Biochemist: Which surface does this 69-residue minibinder cover on its target, a DUF3885 domain-containing protein from Listeriaceae?

Target: MSKSFETYFSHNFGKLQLEPPLFYHAPVGIRFELGDPAEMDEEIYFKRVNYRAKRLFQEIFEPSDLIYLVVDKDTDSIRRYLKNKNLKYSLSMDSNSRIILKCKIEDLRCIRMLQAILNVDLIRKPRLRGQCWFINTRTNIIFHAYDDRGLDIVGNEASLLRSLYTQYQDWILDYDRAQIDHYFIE

Starting binder: MTPEERRKLREQLEKMRLRLERMLARARKEPHEYYREGGGPYDNDSYIAYLEYLLEQAIEQKRAVEAEE

Predicted structure:
């Protein structure tokens, strides 16, 4: 099981390490801003973080998509986000101790899981501390929400990310705009 | 501004201040984990400076609201 994932990942991403920050090391990617530090209204702040993360996730994943969900060591249990309690997963039994789940998006309560990831630094409940990577095996796109500041969407082919780049211009992190534009503007 | 509007503004500024303090603590504790590596105009030090600026603005605005009371 973990050997199957390592074969898949090495084939599609080479020596890329699943470690933050993915954007600077992946073949192509986009960084998106979630929270607005200047927002005075805390409820509007929360709504923007959750709305942007949900919209971007839904652009990348369809219910029937087959994914790898990789859960970093020392991450909180993901059991409450499994719709099917009989889903099989493998463990990386070396020093990294990652959980690797191959499933369909529809097998997970993905939006609830995403909200729990973002809630950690928003001081809201429930919380899911740790790192989770959602990897679409159809498109070879990796989704990683760090926290309420932002998220990375990376891949191995710019053409598969171009629609996302075009549609969500206003959400692209300004700091990295020039490098991101370089991937997509000829 | 009515007294009720002033109270709500003060509460919003206090919630913003607390969030900015959490964001600063996080950025200072783990400066490279989720960022902005070098090469652009906004590295982690620039991000911290921006958050410090926003925090100062929230404090100044809260003081102004309190002074009108």
């Amino acid at each position: 099981m973990s050997k199957s994932f390592e074969t898949y990942f090495s084939h599609n991403f080479g020596k890329l390490q699943l470690e933050p920050p993915l954007f600077y090391h992946a073949p192509v990617g986009i960084r998106f801003e979630l929270g607005d530090p200047a927002e005075m209204d805390e409820e509007i702040y929360f709504k923007r973080v959750n709305y942007r993360a949900k919209r971007l996730f839904q652009e990348i994943f369809e219910p029937s998509d087959l994914i790898y969900l990789v859960v970093d060591k020392d991450t909180d249990s993901i059991r409450r986000y499994l719709k099917n309690k009989n889903l099989k997963y493998s463990l990386s039994m070396d020093s990294n101790s990652r959980i690797i789940l191959k499933c369909k998006i529809e097998d997970l309560r993905c939006i609830r899981m995403l909200q729990a990831i973002l809630n950690v630094d928003l001081i809201r409940k429930p919380r899911l501390r740790g790192q989770c990577w959602f990897i679409n095996t159809r498109t070879n796109i990796i989704f990683h929400a760090y926290d309420d500041r932002g998220l990375d969407i990376v891949g191995n082919e710019a053409s598969l990310l171009r629609s996302l780049y075009t549609q969500y211009q206003d959400w692209i992190l300004d700091y990295d705009r020039a490098q991101i534009d370089h991937y997509f503007i000829e | 501004m009515t007294p009720e509007e002033r109270r709500k503004l003060r509460e919003q500024l206090e919630k913003m201040r607390l969030r900015l303090e959490r964001m600063l603590a996080r950025a200072r504790k783990e400066p490279h984990e989720y960022y902005r590596e070098g090469g652009g105009p906004y590295d982690n030090d620039s991000y911290i400076a921006y958050l410090e600026y926003l925090l100062e603005q929230a404090i100044e605005q809260k003081r102004a609201v309190e002074a009108e009371e």

Structural biologist: Mostly loops, rich in acidic residues, with exposed hydrophobic side chains among them. All structures and binding effects here come from computational prediction, and none from laboratory measurement.

Biochemist: In the binder's first helix, R19 hydrogen-bonds to the target backbone at P37 and E39 and pairs with E42. R26 forms salt bridges with target D121, D147 and D148. Before I order R19K with R26K, do they hurt binding?

Structural biologist: Yes, predicted binding suffers badly, and no reliable pose emerges. Lysine keeps the charge, so arginine's reach or hydrogen bonding probably matters at one or both sites.

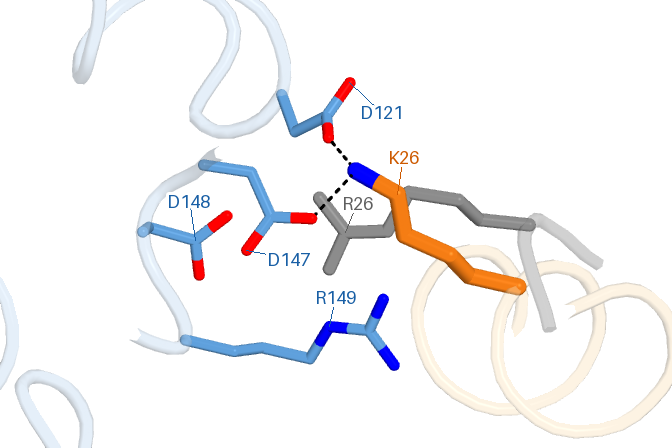
R26K beside target D121, D147, D148 and R149, with the old side chain gray, the new orange and target residues blue. These views use one predicted model apiece and draw its polar contacts as dashes; the text goes by what most predictions agree on, which may be fewer bonds.

Biochemist: Q12, in the first helix, hydrogen-bonds to target D41, and loop residue R36 grazes target R31. Is Q12M with R36Q likely to hurt?

Structural biologist: No, the predicted interaction stays about the same. M12 rests against target M40 and D41, perhaps offsetting the lost hydrogen bond, while Q36 makes no lasting contact. Neither swap is kept.

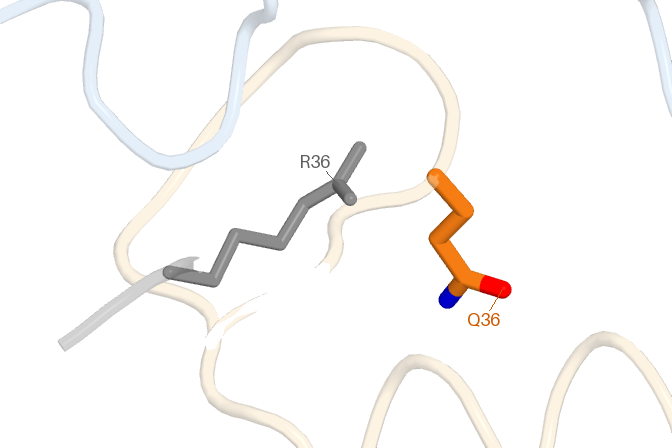
R36Q, with the old binder overlaid on the new pose and no target residue near enough to draw.

Biochemist: R19 also lies against target Y45. If R19K were the only difference, would binding remain the same?

Structural biologist: No, it is predicted to fall sharply, again without a dependable pose. Charge alone seems insufficient: lysine probably cannot hold the target's backbone and E42 together as arginine's broad guanidinium group does.

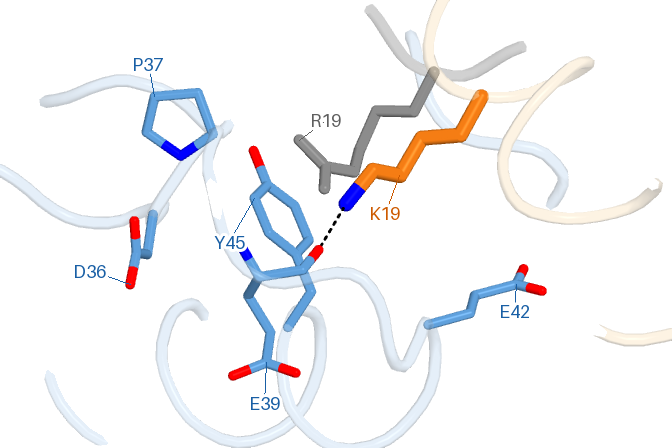
R19K with target P37, E39, E42 and Y45.

Biochemist: R26E reverses the charge facing the target's aspartates, and Y42I replaces a loop residue resting on target Y175. True or false: this mutant binds about as well as the start?

Structural biologist: False; it is predicted to bind far worse. There is no trustworthy pose to inspect. Charge repulsion is plausible, but I cannot separate the two swaps.

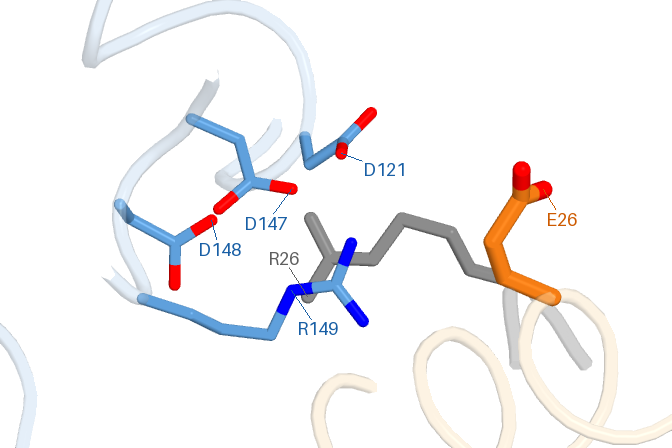
R26E with target D121, D147, D148 and R149.

Biochemist: Binder loop residue E37 makes a backbone hydrogen bond to target Y175. Is E37S a gain or a loss?

Structural biologist: A predicted gain, so this becomes the working design. S37 sits against target Y175, binder Y42 loses that contact, and binder E30 gains a salt bridge to target R149. A smaller, uncharged residue may let the loop settle better on this acidic surface.

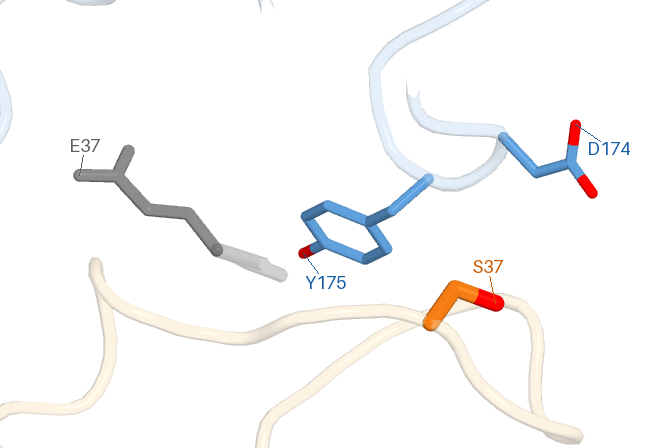
E37S near target D174 and Y175, with the old binder overlaid on the new pose.

Biochemist: M16, in the first helix, touches target A38 and M40, and R36 now touches target L173. Before I order M16Y with R36H, does binding suffer?

Structural biologist: No, it is predicted to improve, and both swaps join the working design. Y16 covers target A38, E39 and M40 and hydrogen-bonds to the P37 backbone, a bond binder R19 gives up. H36 meets target Y175. Either ring could be supplying the better fit.

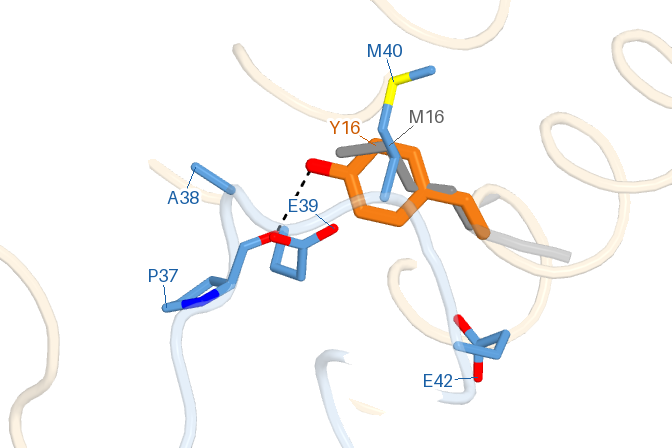
M16Y with target P37, A38, E39 and M40.

Biochemist: L20, in the first helix, brushes target P37, while L54, in the second, contacts target P37 and A38. Is L20Q with L54F likely to hurt?

Structural biologist: Yes, the predicted loss is large. Q20 hydrogen-bonds to the target's P37 backbone, F54 keeps leucine's partners, and binder Q61 reaches target M40, so the contacts don't explain it. A buried polar group or a crowded ring might disturb the helix pair.

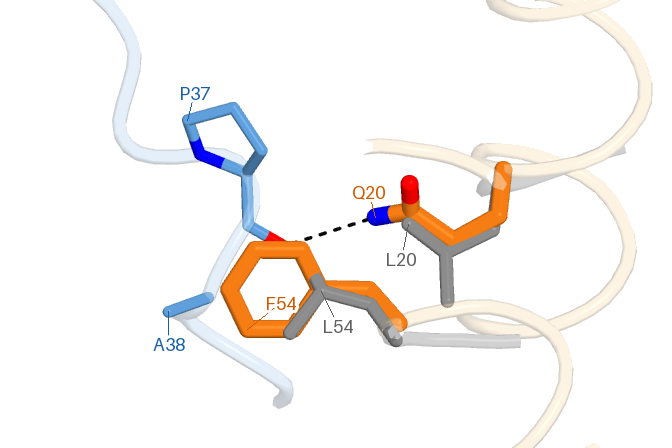
L54F and L20Q with target P37 and A38.

Biochemist: R26 still pairs with the target's aspartates. If R26E were the only difference from the working design, would binding hold?

Structural biologist: No, predicted binding drops steeply. The salt bridges disappear, E26 sits against the like-charged target D121, and the pose shifts. Trading attraction for repulsion is the likely cause.

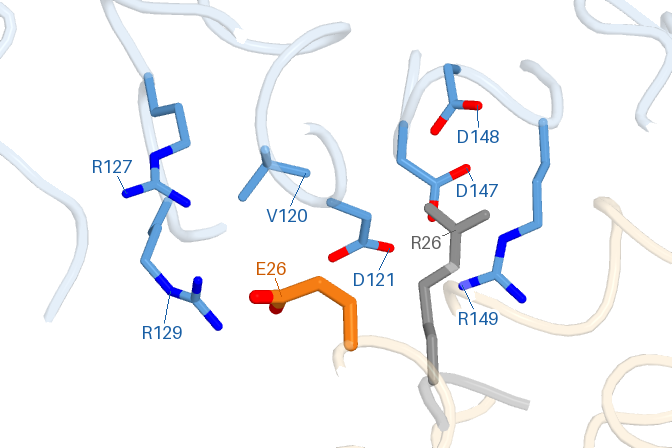
R26E amid target D121, R127, R129, D147, D148 and R149.

Biochemist: K15, in the first helix, leans on target E42. My claim is that K15R binds about as well as the working design. True or false?

Structural biologist: True, as modelled, so K15 stays. R15 only skims target E42, and binder R19 trades its E42 salt bridge for a hydrogen bond to the target's M40 backbone. Those changes may cancel out.

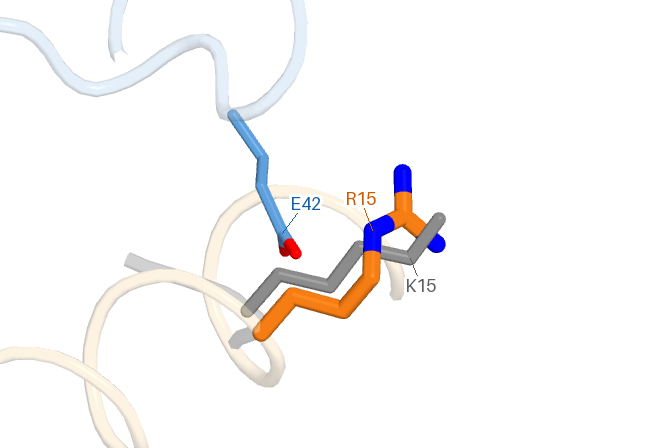
K15R with target E42.

Biochemist: M23, in the first helix, touches target P37. Loop residue Y34 lies on target P20 and P21, with a backbone hydrogen bond to R31. Is M23F with Y34P a gain or a loss?

Structural biologist: A gain in the prediction, and both are carried forward. F23 nestles against target Y45 and L122, P34 meets target Y175, and binder Y35 picks up target P20. The ring may fill a hydrophobic patch and proline may steady the loop, but their shares are unknown.

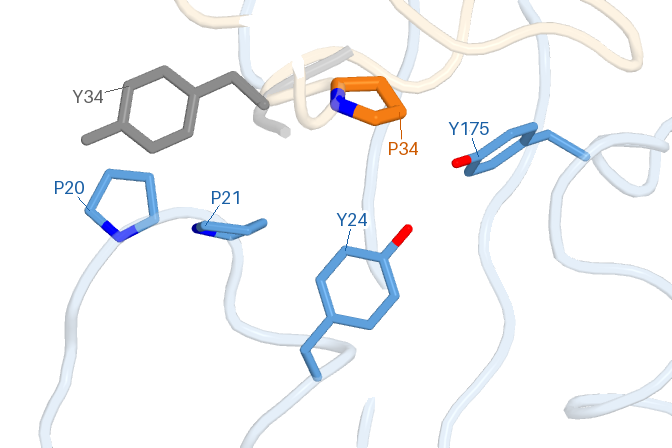
Y34P with target P20, P21, Y24 and Y175.

Biochemist: In the second helix, Q61 hardly reaches target M40, and R63 has no regular target partner. Before Q61M with R63A goes on order, does it hurt?

Structural biologist: No, it is predicted to be essentially neutral, and is not kept. M61 contacts target M40 while binder L13 loses it, possibly an even exchange. A63 makes no lasting contact.

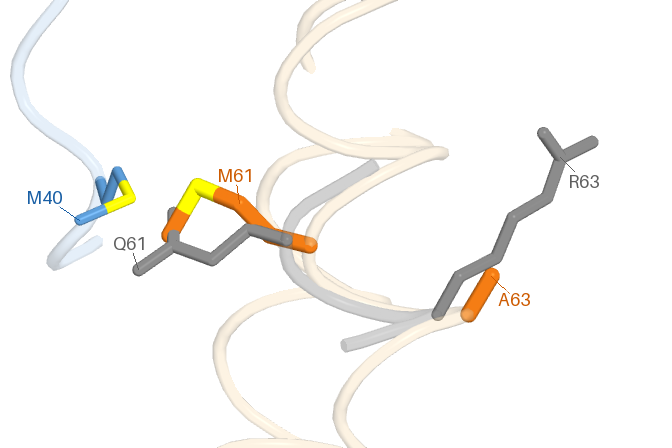
Q61M and R63A with target M40.

Biochemist: In the binder's loop, S37 and G38 lightly touch target R149 and L173, and G38 also grazes target E33. Is S37N with G38N likely to weaken the interaction?

Structural biologist: No, it is expected to stay much the same. N37 just brushes target P21, and N38 finds no consistent partner. Neither amide appears to add a useful contact, and the working design stands.

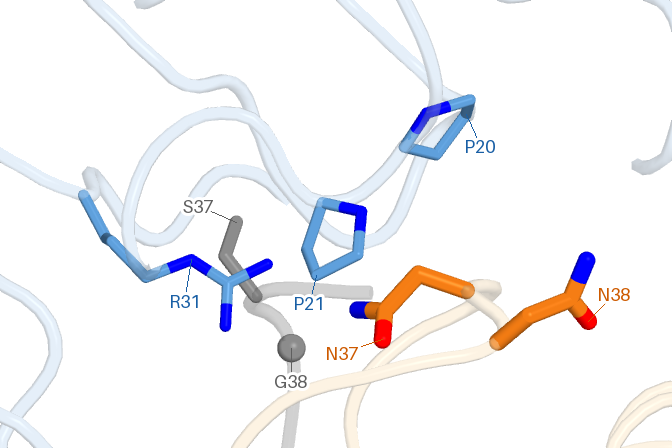
S37N and G38N with target P20, P21 and R31, the old binder overlaid on the new pose.

Biochemist: Loop residue P41 skims target D174 and Y175, and L51, in the second helix, rests on target P37. With only P41M and L51I changed, would binding remain the same?

Structural biologist: Yes, roughly, in the prediction, so neither is adopted. M41 makes glancing contacts with target E33, L173 and Y175, and I51 still covers target P37. The hydrophobic packing seems largely preserved.

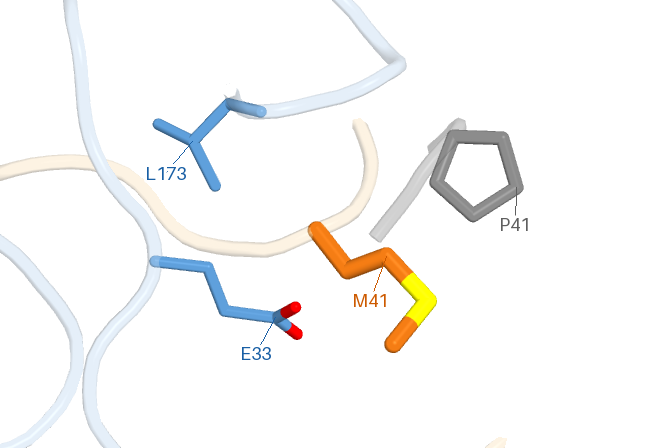
P41M near target E33 and L173, with the old binder overlaid on the new pose.

Biochemist: R19 now hydrogen-bonds to the target backbone at E39 and M40, besides engaging E42 and Y45. True or false: R19N and the working design bind about equally?

Structural biologist: False; the mutant is predicted to bind worse. N19 scarcely reaches target E42, and binder Q12 and K15 lose their contacts with target D41 and E42, respectively. Since lysine also fares poorly, the site probably needs both arginine's length and its guanidinium group.

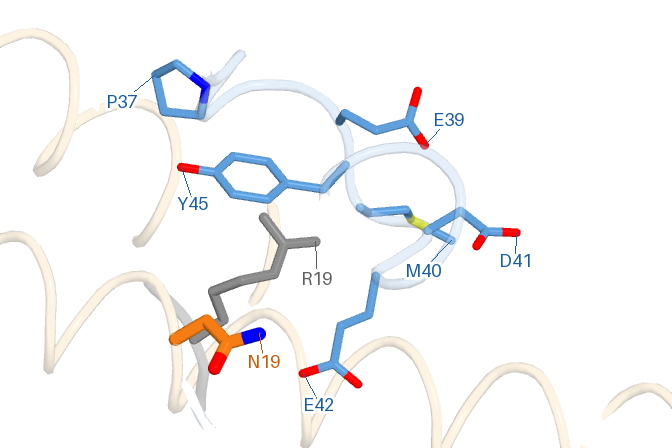
R19N with target E39, M40, D41, E42 and Y45.

Biochemist: K15 still touches target E42. Loop residue Y35 covers target P20 and P21 and bonds through its backbone to target R31. Is K15Y with Y35I a gain or a loss?

Structural biologist: Neither; the prediction is a wash, and the working design stays. Y15 lies against target E42, while I35 loses the prolines but retains the hydrogen bond, presumably because that needs no particular side chain.

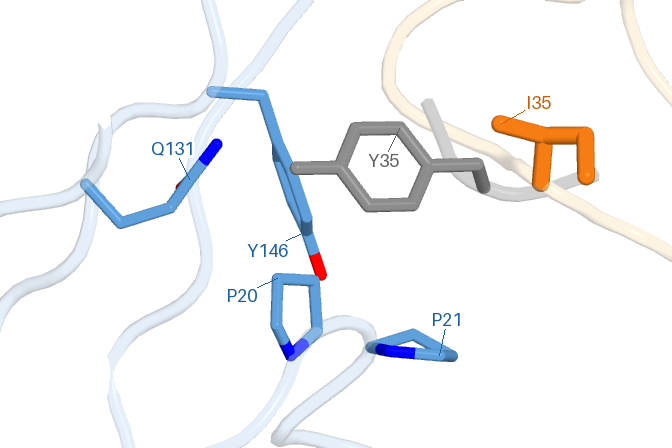
Y35I with target P20, P21, Q131 and Y146.

Biochemist: In the first helix, R22 rests on target I123, and R26 holds the target's aspartates. Before I order R22M with R26N, do they hurt binding?

Structural biologist: Yes, predicted binding suffers. M22 touches target D121 and L122, and N26 touches D121 without forming salt bridges. Binder R19 also loses its bridge to target E42. Losing the positive charge at 26 is a likely cause, given R26E, though R22M may contribute.

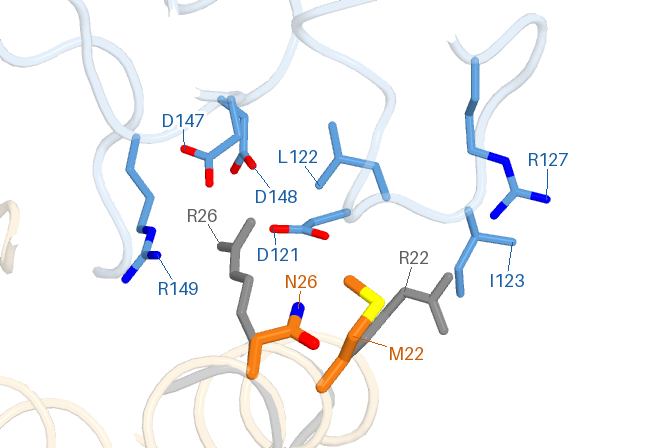
R26N and R22M with target D121, L122, I123, D147 and D148.

Biochemist: Which design comes out best overall?

Structural biologist: The one carrying M16Y, M23F, Y34P, R36H and E37S. It is predicted to bind far better than the start, with a confidently modelled interface.

Its sequence is: MTPEERRKLREQLEKYRLRLERFLARARKEPHEPYHSGGGPYDNDSYIAYLEYLLEQAIEQKRAVEAEE

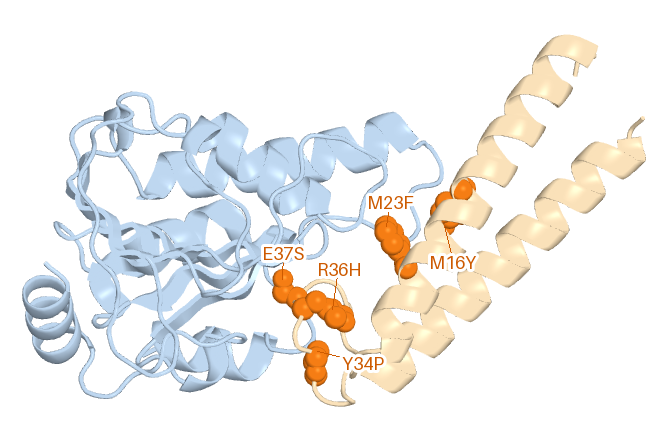
The whole final complex, with the target pale blue, the binder pale orange and side chains that differ from the start as orange spheres.

Biochemist: So what does this target want from a binder?

Structural biologist: The predictions favor two arginine anchors: R19 for the target's E42 and nearby backbone, and R26 for its D121, D147 and D148. Around them, they favor hydrophobic cover, with binder Y16 over the target's P37 to M40 stretch, F23 against target Y45 and L122, and binder Y50, L51 and L54 on target P37. In the binder's loop, they favor serine over glutamate at 37, along with P34 and H36, although those two are supported only in combination with F23 and Y16, respectively.

Binder positions 12, 15, 35, 41 and 61 appear to tolerate the swaps tried. The predictions argue against replacing R19, even with lysine, placing an acid at 26, removing the charges at 22 and 26 together, and combining glutamine at 20 with phenylalanine at 54.